# A helical minibinder against a FadR family regulator

The surface covered by the binder was formed by two helical stretches of a DNA-binding FadR family transcriptional regulator from Desulfovibrionaceae. It combined leucine, proline, methionine and phenylalanine side chains with histidines and charged residues.

Target sequence: MNTPANTERRLEQALLRGKWTLFERLPAERPLAEELGVSRATLRTALHTLVGRGILETRRGSGTFVRALPCRADSTGLADSLRAFRIVMPPLLSAMAGTLPPSVMLALERHLPSAGMALHAGDMRLFAQNHLRFFSTLLQATGNARLAQAGAATLPDAHALARLLQESSHVRLEEFFKHLARTLHGLRHADAQATTAAATAYASCLLQCMGEEA

Starting sequence of the 91-residue minibinder: MSIDEIDTKEFTEADKKAMLFARLFLYYVEEMGDAVDSEDMQIFLNLMKESLKNVKNPDLKEFLEKLIEDGEKALPVAKERDEILKKALGL

Backbone model:
Amino acid sequence: MNTPANTERRLEQALLRGKWTLFERLPAERPLAEELGVSRATLRTALHTLVGRGILETRRGSGTFVRALPCRADSTGLADSLRAFRIVMPPLLSAMAGTLPPSVMLALERHLPSAGMALHAGDMRLFAQNHLRFFSTLLQATGNARLAQAGAATLPDAHALARLLQESSHVRLEEFFKHLARTLHGLRHADAQATTAAATAYASCLLQCMGEEA
Amino acid sequence: MSIDEIDTKEFTEADKKAMLFARLFLYYVEEMGDAVDSEDMQIFLNLMKESLKNVKNPDLKEFLEKLIEDGEKALPVAKERDEILKKALGL
Repeated sequence: MNTPANTERRLEQALLRGKWTLFERLPAERPLAEELGVSRATLRTALHTLVGRGILETRRGSGTFVRALPCRADSTGLADSLRAFRIVMPPLLSAMAGTLPPSVMLALERHLPSAGMALHAGDMRLFAQNHLRFFSTLLQATGNARLAQAGAATLPDAHALARLLQESSHVRLEEFFKHLARTLHGLRHADAQATTAAATAYASCLLQCMGEEA
Repeated sequence: MSIDEIDTKEFTEADKKAMLFARLFLYYVEEMGDAVDSEDMQIFLNLMKESLKNVKNPDLKEFLEKLIEDGEKALPVAKERDEILKKALGL
């Protein structure tokens, strides 16, 4: 019997094995449900959960796309992701400082107020999703599929990140937002050194929230 | 008075939330500068006004009142700039 939870796990494993790559469009629901041997309703529930976790994104009229690679959702998986992020992402982001097309910069700049509004509402799930969308947008703009894949592998599970943030103090949430804002500032003003420092501090701040030392 | 100088020792939950949002707004404005979107700025100002209604700490209340006043004075300039930019970019 294929439950939505089992279907979700099967889709995660397929993503990890590379069946669909980052930013790739998934098959339509009917053919995919047939491939998996599940009902369309069961598949929709599983896809909806993966969208909520920030792994997939549904674009109305265009389909469902891979936005992040799944990772372990427990505290060990989160810490591993954040440590990998701290090593891999800052040099990637600094290389893009000052090189992003205006349309990409505008899209990135919209994520900061969206993050602020999510924090105001106390919606840590939305805040975590916004975090992942910010970095996946950047990775899509690299124009290098290998670098994008490497960066995406460091992005944490949205539910795990949301749980961490839900229990974090307001001082920590403020620091997190500040470092995200500073990363964006560095990207906009072609300041590779500031971009590196802000992105590193961003990951370190999150690790400190977990009780991990940077 | 700087927001950093406000004593938070006896903050209510409403005070804590309002202070967090004020700090987020300040970072947004500081880091974005001329790229501040006037519609988002309007939304932030409206949310700060709602938060202000529940603030008990008098120093925080005074700070928020001033911040809102300054934001409202800046808003028409930001709106004009956004319209010029949209026309220049074809948005």

All structures and binding effects described here were computed, and none was measured. Residues numbered above 100 belong to the target, and all others named here belong to the binder.

In the starting model, the binder's first helix lay across both stretches, while its second followed the one running from R110 to H120. Each round introduced one or more replacements into the best design so far and was judged against it.

## Contacts with H120 and H185

Round 1 combined L20->W, E31->W and L47->Y. L20 had rested against H170 and E174, E31 had touched A181 and hydrogen-bonded to H185, and L47 had met H120. On the target, the combination was a probable impairment. No reliable binding arrangement emerged, perhaps because three added rings crowded the interface.

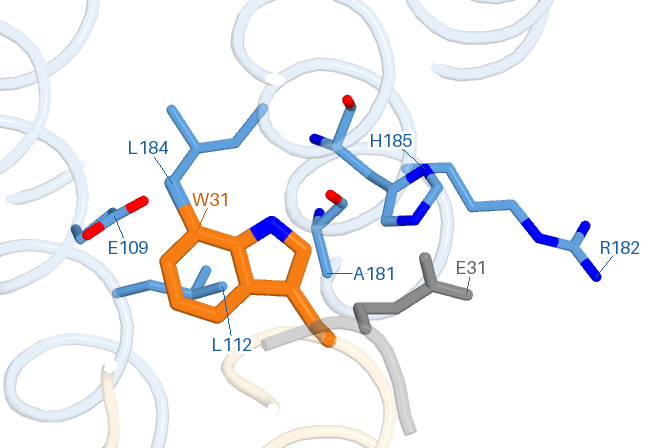
E31->W near target A181 and H185, with the old side chain gray, the new one orange and target residues blue. Here and below, any dashes link polar atoms that lie close in one sampled model; the description keeps to bonds found in a majority of the models.

Round 2 introduced E31->I, D37->E and F44->V. E31 had bonded to H185, the loop residue D37 had formed a salt bridge with R110, and F44 had covered P113. Our estimate was that these replacements greatly weakened binding. The complex could not be modelled with confidence, although lost hydrogen bonding and reduced cover over the proline were plausible costs.

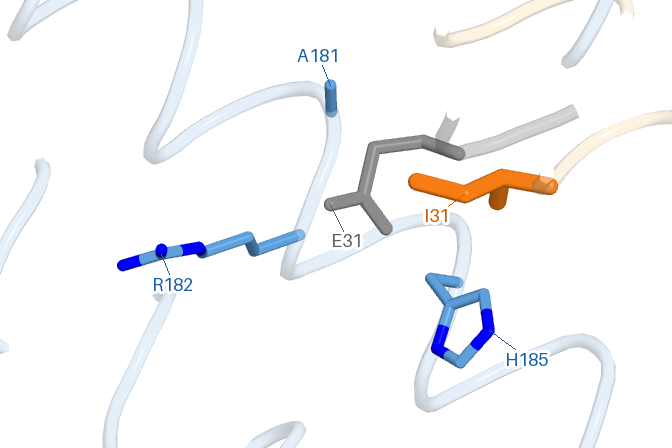
E31->I beside target A181, R182 and H185.

Round 3 made the single replacement F21->L, where the first helix met H120. Our calculations indicated that it strongly favored complex formation, and it was carried forward. Leucine still touched H120, while F44 gained contact with M117 and S51 lost its hydrogen bond to H120. The smaller side chain may have let the helices settle more comfortably against the target.

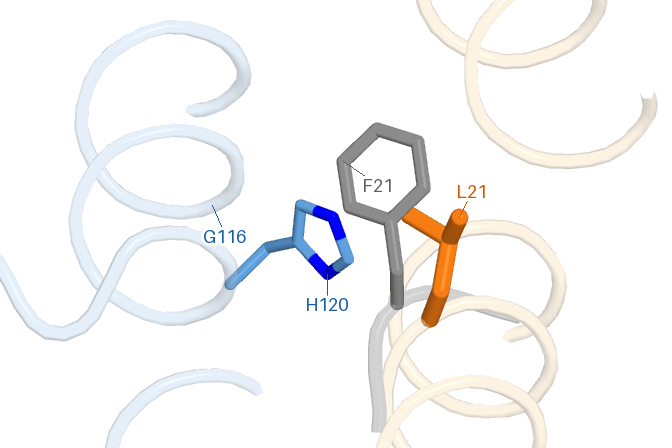
F21->L beside target G116 and H120.

Round 4 tested M32->F at the end of the first helix, where methionine lay against L112 and L184. The variant probably bound much less strongly. Its placement was uncertain, but a rigid ring may have been unable to follow a space that flexible methionine could fill.

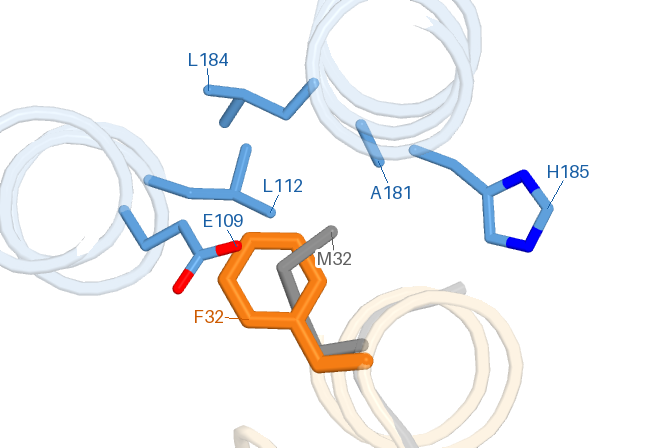
M32->F among target L112, A181, L184 and H185.

## The polar rim and its surroundings

Round 5 brought together Y27->N, E30->K, D37->K and S51->D. Y27 had hydrogen-bonded to E174 and leaned on F177 and K178, whereas the others had no consistent partner in the best design so far. The set was a probable improvement in binding, and all four were retained. N27 kept the hydrogen bond with less bulk, and D51 bonded to H120, a suitable partner for a carboxylate. K37 only grazed L106 and E109, and K30 sat near the similarly charged R182, so not every replacement need have helped.

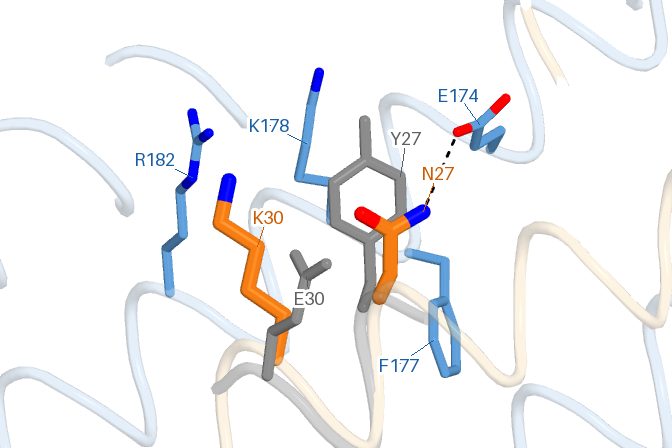
Y27->N and E30->K near target E174, F177, K178 and R182.

Round 6 comprised K16->Y, E31->Q and D40->I. K16 had brushed H170, while E31 and D40 had formed salt bridges with R182 and R110, respectively. We estimated that binding became much weaker. No dependable complex was obtained, possibly because two target arginines had lost their acidic partners.

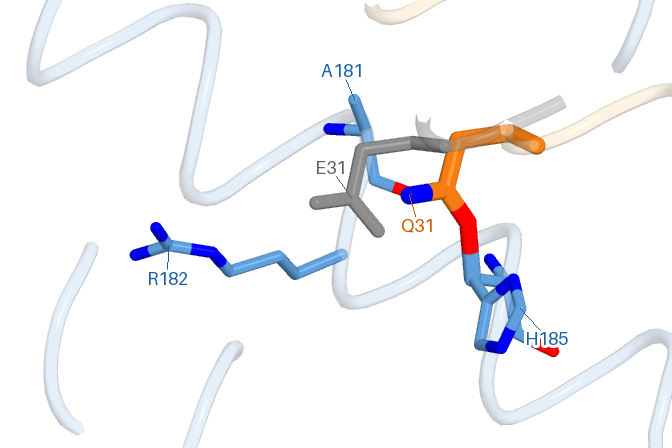
E31->Q beside target A181, R182 and H185.

Round 7 examined L89->K in the third helix, where leucine had touched P102. By our calculations it was roughly neutral toward complex formation, and it was not kept. Lysine made only glancing contact with L106, suggesting that this peripheral position contributed little.

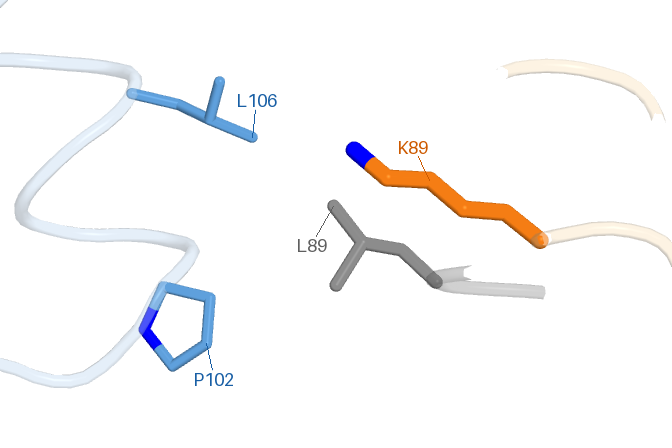
L89->K near target P102 and L106.

Round 8 joined K17->R, L20->N and D51->G. K17 and D51 had both engaged H120, and L20 had lain against H170. This variant probably bound far less strongly, and its position on the target was unresolved. Asparagine offered less nonpolar surface, while glycine removed a hydrogen-bonding group and may have loosened the second helix.

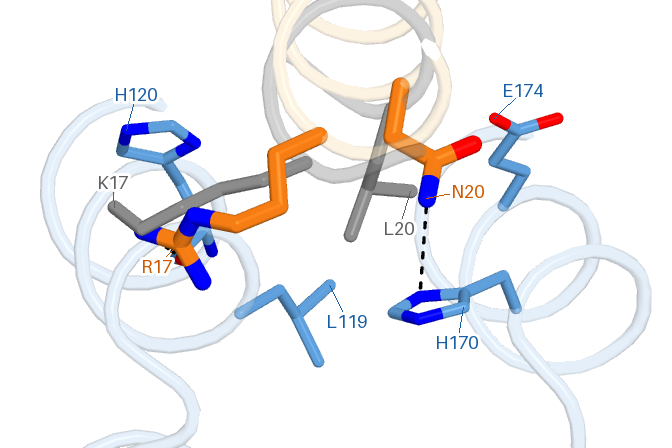
L20->N and K17->R near target L119, H120, H170 and E174.

## The surface around F177

Round 9 tested L24->Y, in the middle of the binding face, where leucine sat against G116, L119 and F177. The replacement was a probable large impairment of binding. Tyrosine reached the same residues, but Y28 lost contact with F177 and N27 lost its bond to E174. The larger ring may have displaced its neighbours.

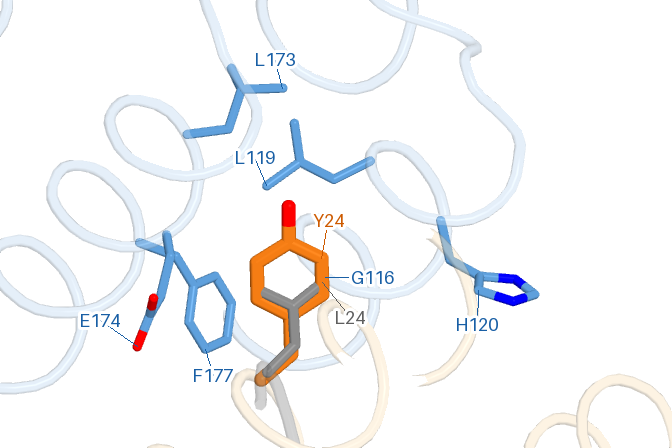
L24->Y among target G116, L119 and F177.

Round 10 combined Y28->W, L47->T and L85->E. Y28 had touched L112, P113 and F177, L47 had met H120, and L85 had no regular target contact. Our prediction was that the set strengthened binding, and it became the best design so far. W28 kept all of tyrosine's partners, T47 lay against M117, and E85 remained uninvolved. K16 also gained a backbone hydrogen bond with H170. The broader indole may have covered the nonpolar patch better, although its contribution was not isolated.

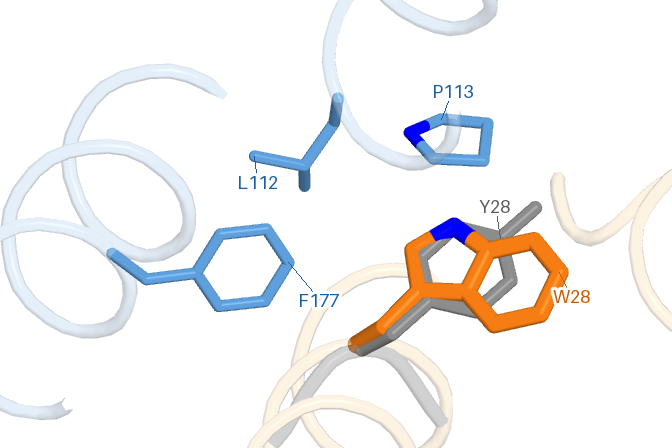
Y28->W beside target L112, P113 and F177.

Round 11 introduced L20->K, L24->I, M32->G and N54->K. L20 had contacted H170, L24 the patch around L119, and M32 the group of L112, L184 and H185, while N54 had no stable partner. Calculations indicated that the combination strongly disfavored complex formation. I24 retained leucine's contacts, but K20 and G32 scarcely reached the target, and N27 lost its hold on E174 and F177. Poorer nonpolar packing at positions 20 and 32 was a likely contributor.

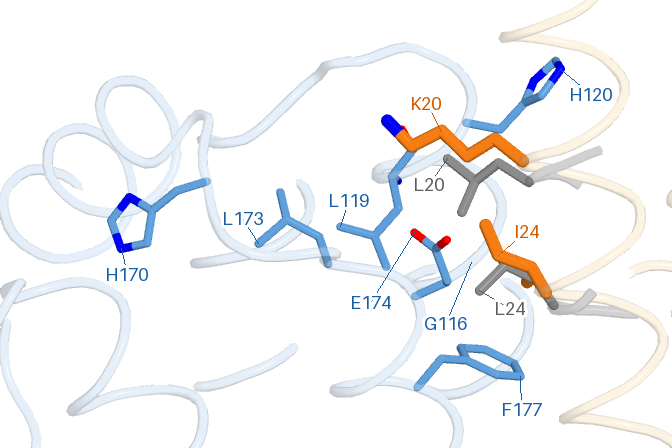
L24->I and L20->K near target L119, H170, E174 and F177.

Round 12 made the replacement L24->K alone, again changing the leucine that faced G116, L119 and F177. The variant probably bound much more weakly. It yielded no trustworthy arrangement, consistent with the cost of burying a charge on a nonpolar surface.

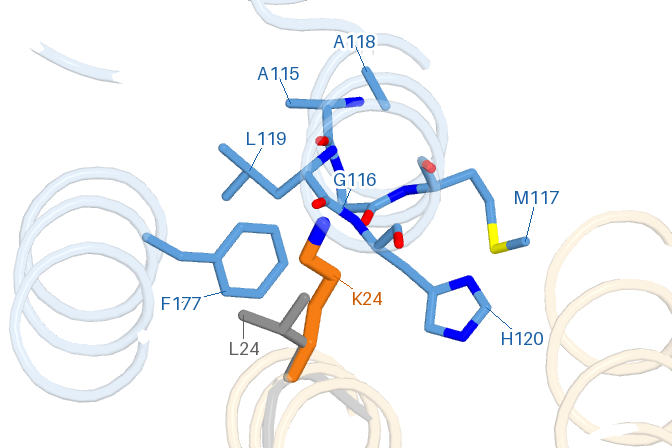
L24->K, laid onto the earlier design's pose, near target G116, L119 and F177.

## The flank from H170 to R188

Round 13 combined L20->Y, L21->V, R23->W and D51->I. L20 had touched H170, L21 and D51 had engaged H120, and R23 had formed a salt bridge with E174. Together they were a probable severe impairment of binding. The binder could not be placed reliably, perhaps because polar interactions with both target helices had been removed.

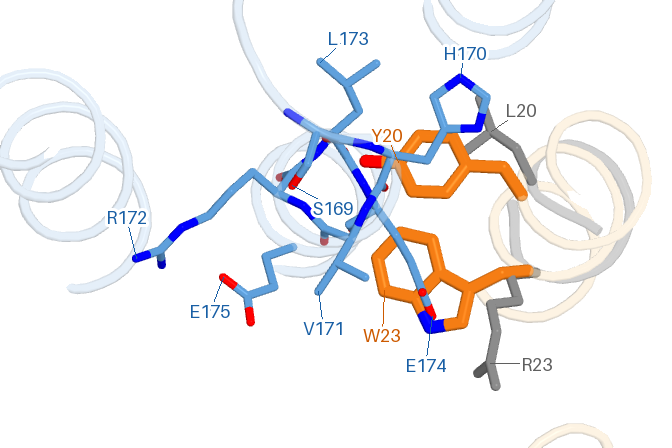
L20->Y and R23->W, overlaid on the earlier design's pose, near target H170, L173 and E174.

Round 14 tested L20->R by itself, at the contact with H170. We estimated that it weakened binding. Arginine lay against E174 instead, while R23 lost its salt bridge and K16 and N27 lost their hydrogen bonds to the target. The new side chain may have intruded on an existing polar network that the compact leucine left undisturbed.

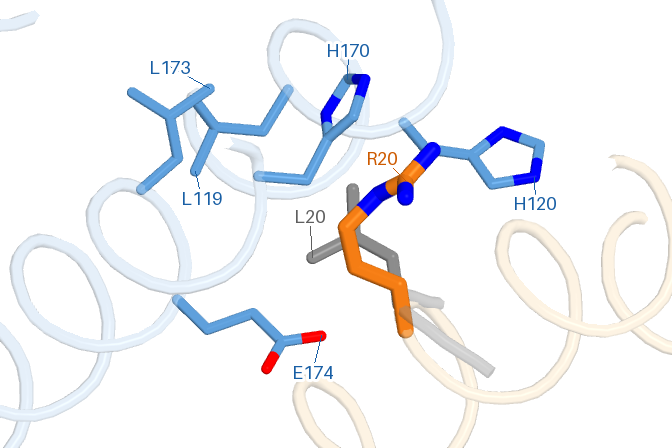
L20->R near target H170, L173 and E174.

Round 15 comprised R23->E, W28->A, E31->R and A35->D. R23 and E31 had paired with E174 and R182, W28 had covered the patch around P113, and A35 had touched E109 and R188. Our calculations showed complex formation to be heavily disfavored. No convincing complex emerged, and both the charge reversals and the missing indole were plausible causes.

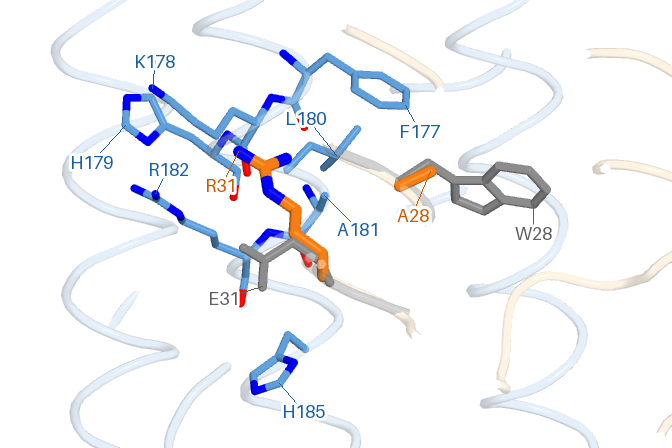
E31->R and W28->A, laid onto the earlier design's pose, near target F177, A181, R182 and H185.

Round 16 examined R23->K at the salt bridge with E174. The variant probably bound about as strongly, and arginine was retained. Lysine preserved the bridge, although N27 lost its hydrogen bond, suggesting that positive charge mattered more here than the shape of the side chain.

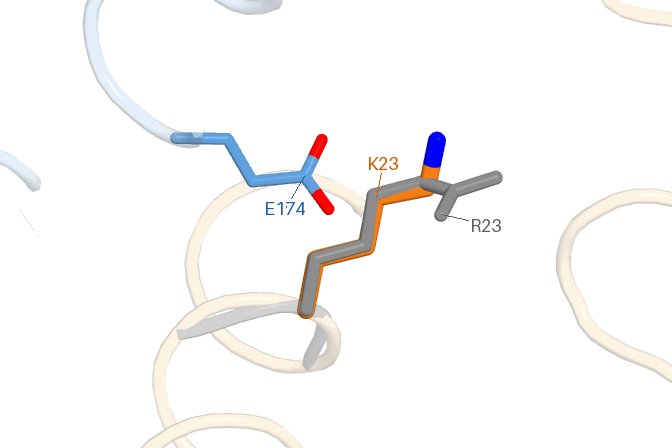
R23->K beside target E174.

## The interface as a whole

The best design overall came from round 10 and was predicted to bind far better than the start. It carried F21->L, Y27->N, Y28->W, E30->K, D37->K, L47->T, S51->D and L85->E.

Final sequence: MSIDEIDTKEFTEADKKAMLLARLFLNWVKEMGDAVKSEDMQIFLNTMKEDLKNVKNPDLKEFLEKLIEDGEKALPVAKERDEIEKKALGL

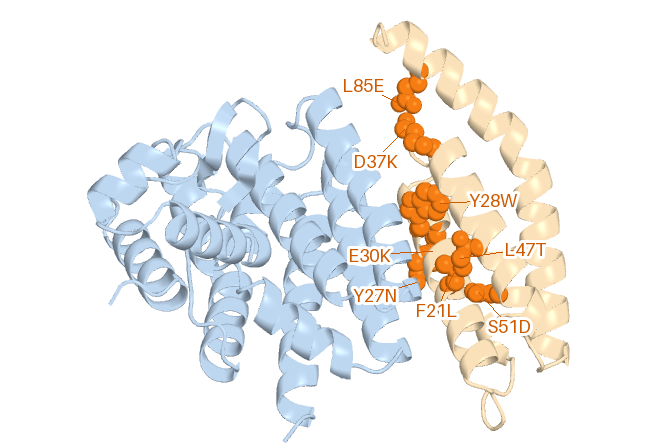
The whole final complex, with the target pale blue, the binder pale orange and side chains that differ from the start shown as orange spheres.

The predictions favored a first helix with closely fitted nonpolar side chains. Single replacements gave the clearest evidence: leucine was preferred to phenylalanine at position 21, to tyrosine or lysine at 24 and to arginine at 20, and methionine was preferred to phenylalanine at 32. Aromatic cover of P113 by W28 and F44 also appeared suitable, though that evidence came from combined replacements.

Around this core, the models favored complementary polar groups: arginine or lysine at 23 opposite E174, acids at 31 and 40 opposite R182 and R110, and hydrogen-bonding side chains at 27 and 51 for E174 and H120. Apart from position 23, these were varied only in combination, so their individual weights remained uncertain. The changes to avoid, on these predictions, were bulky rings at 21, 24 and 32, positive charge at 20 or 24, and removal or reversal of the paired charges along the rim.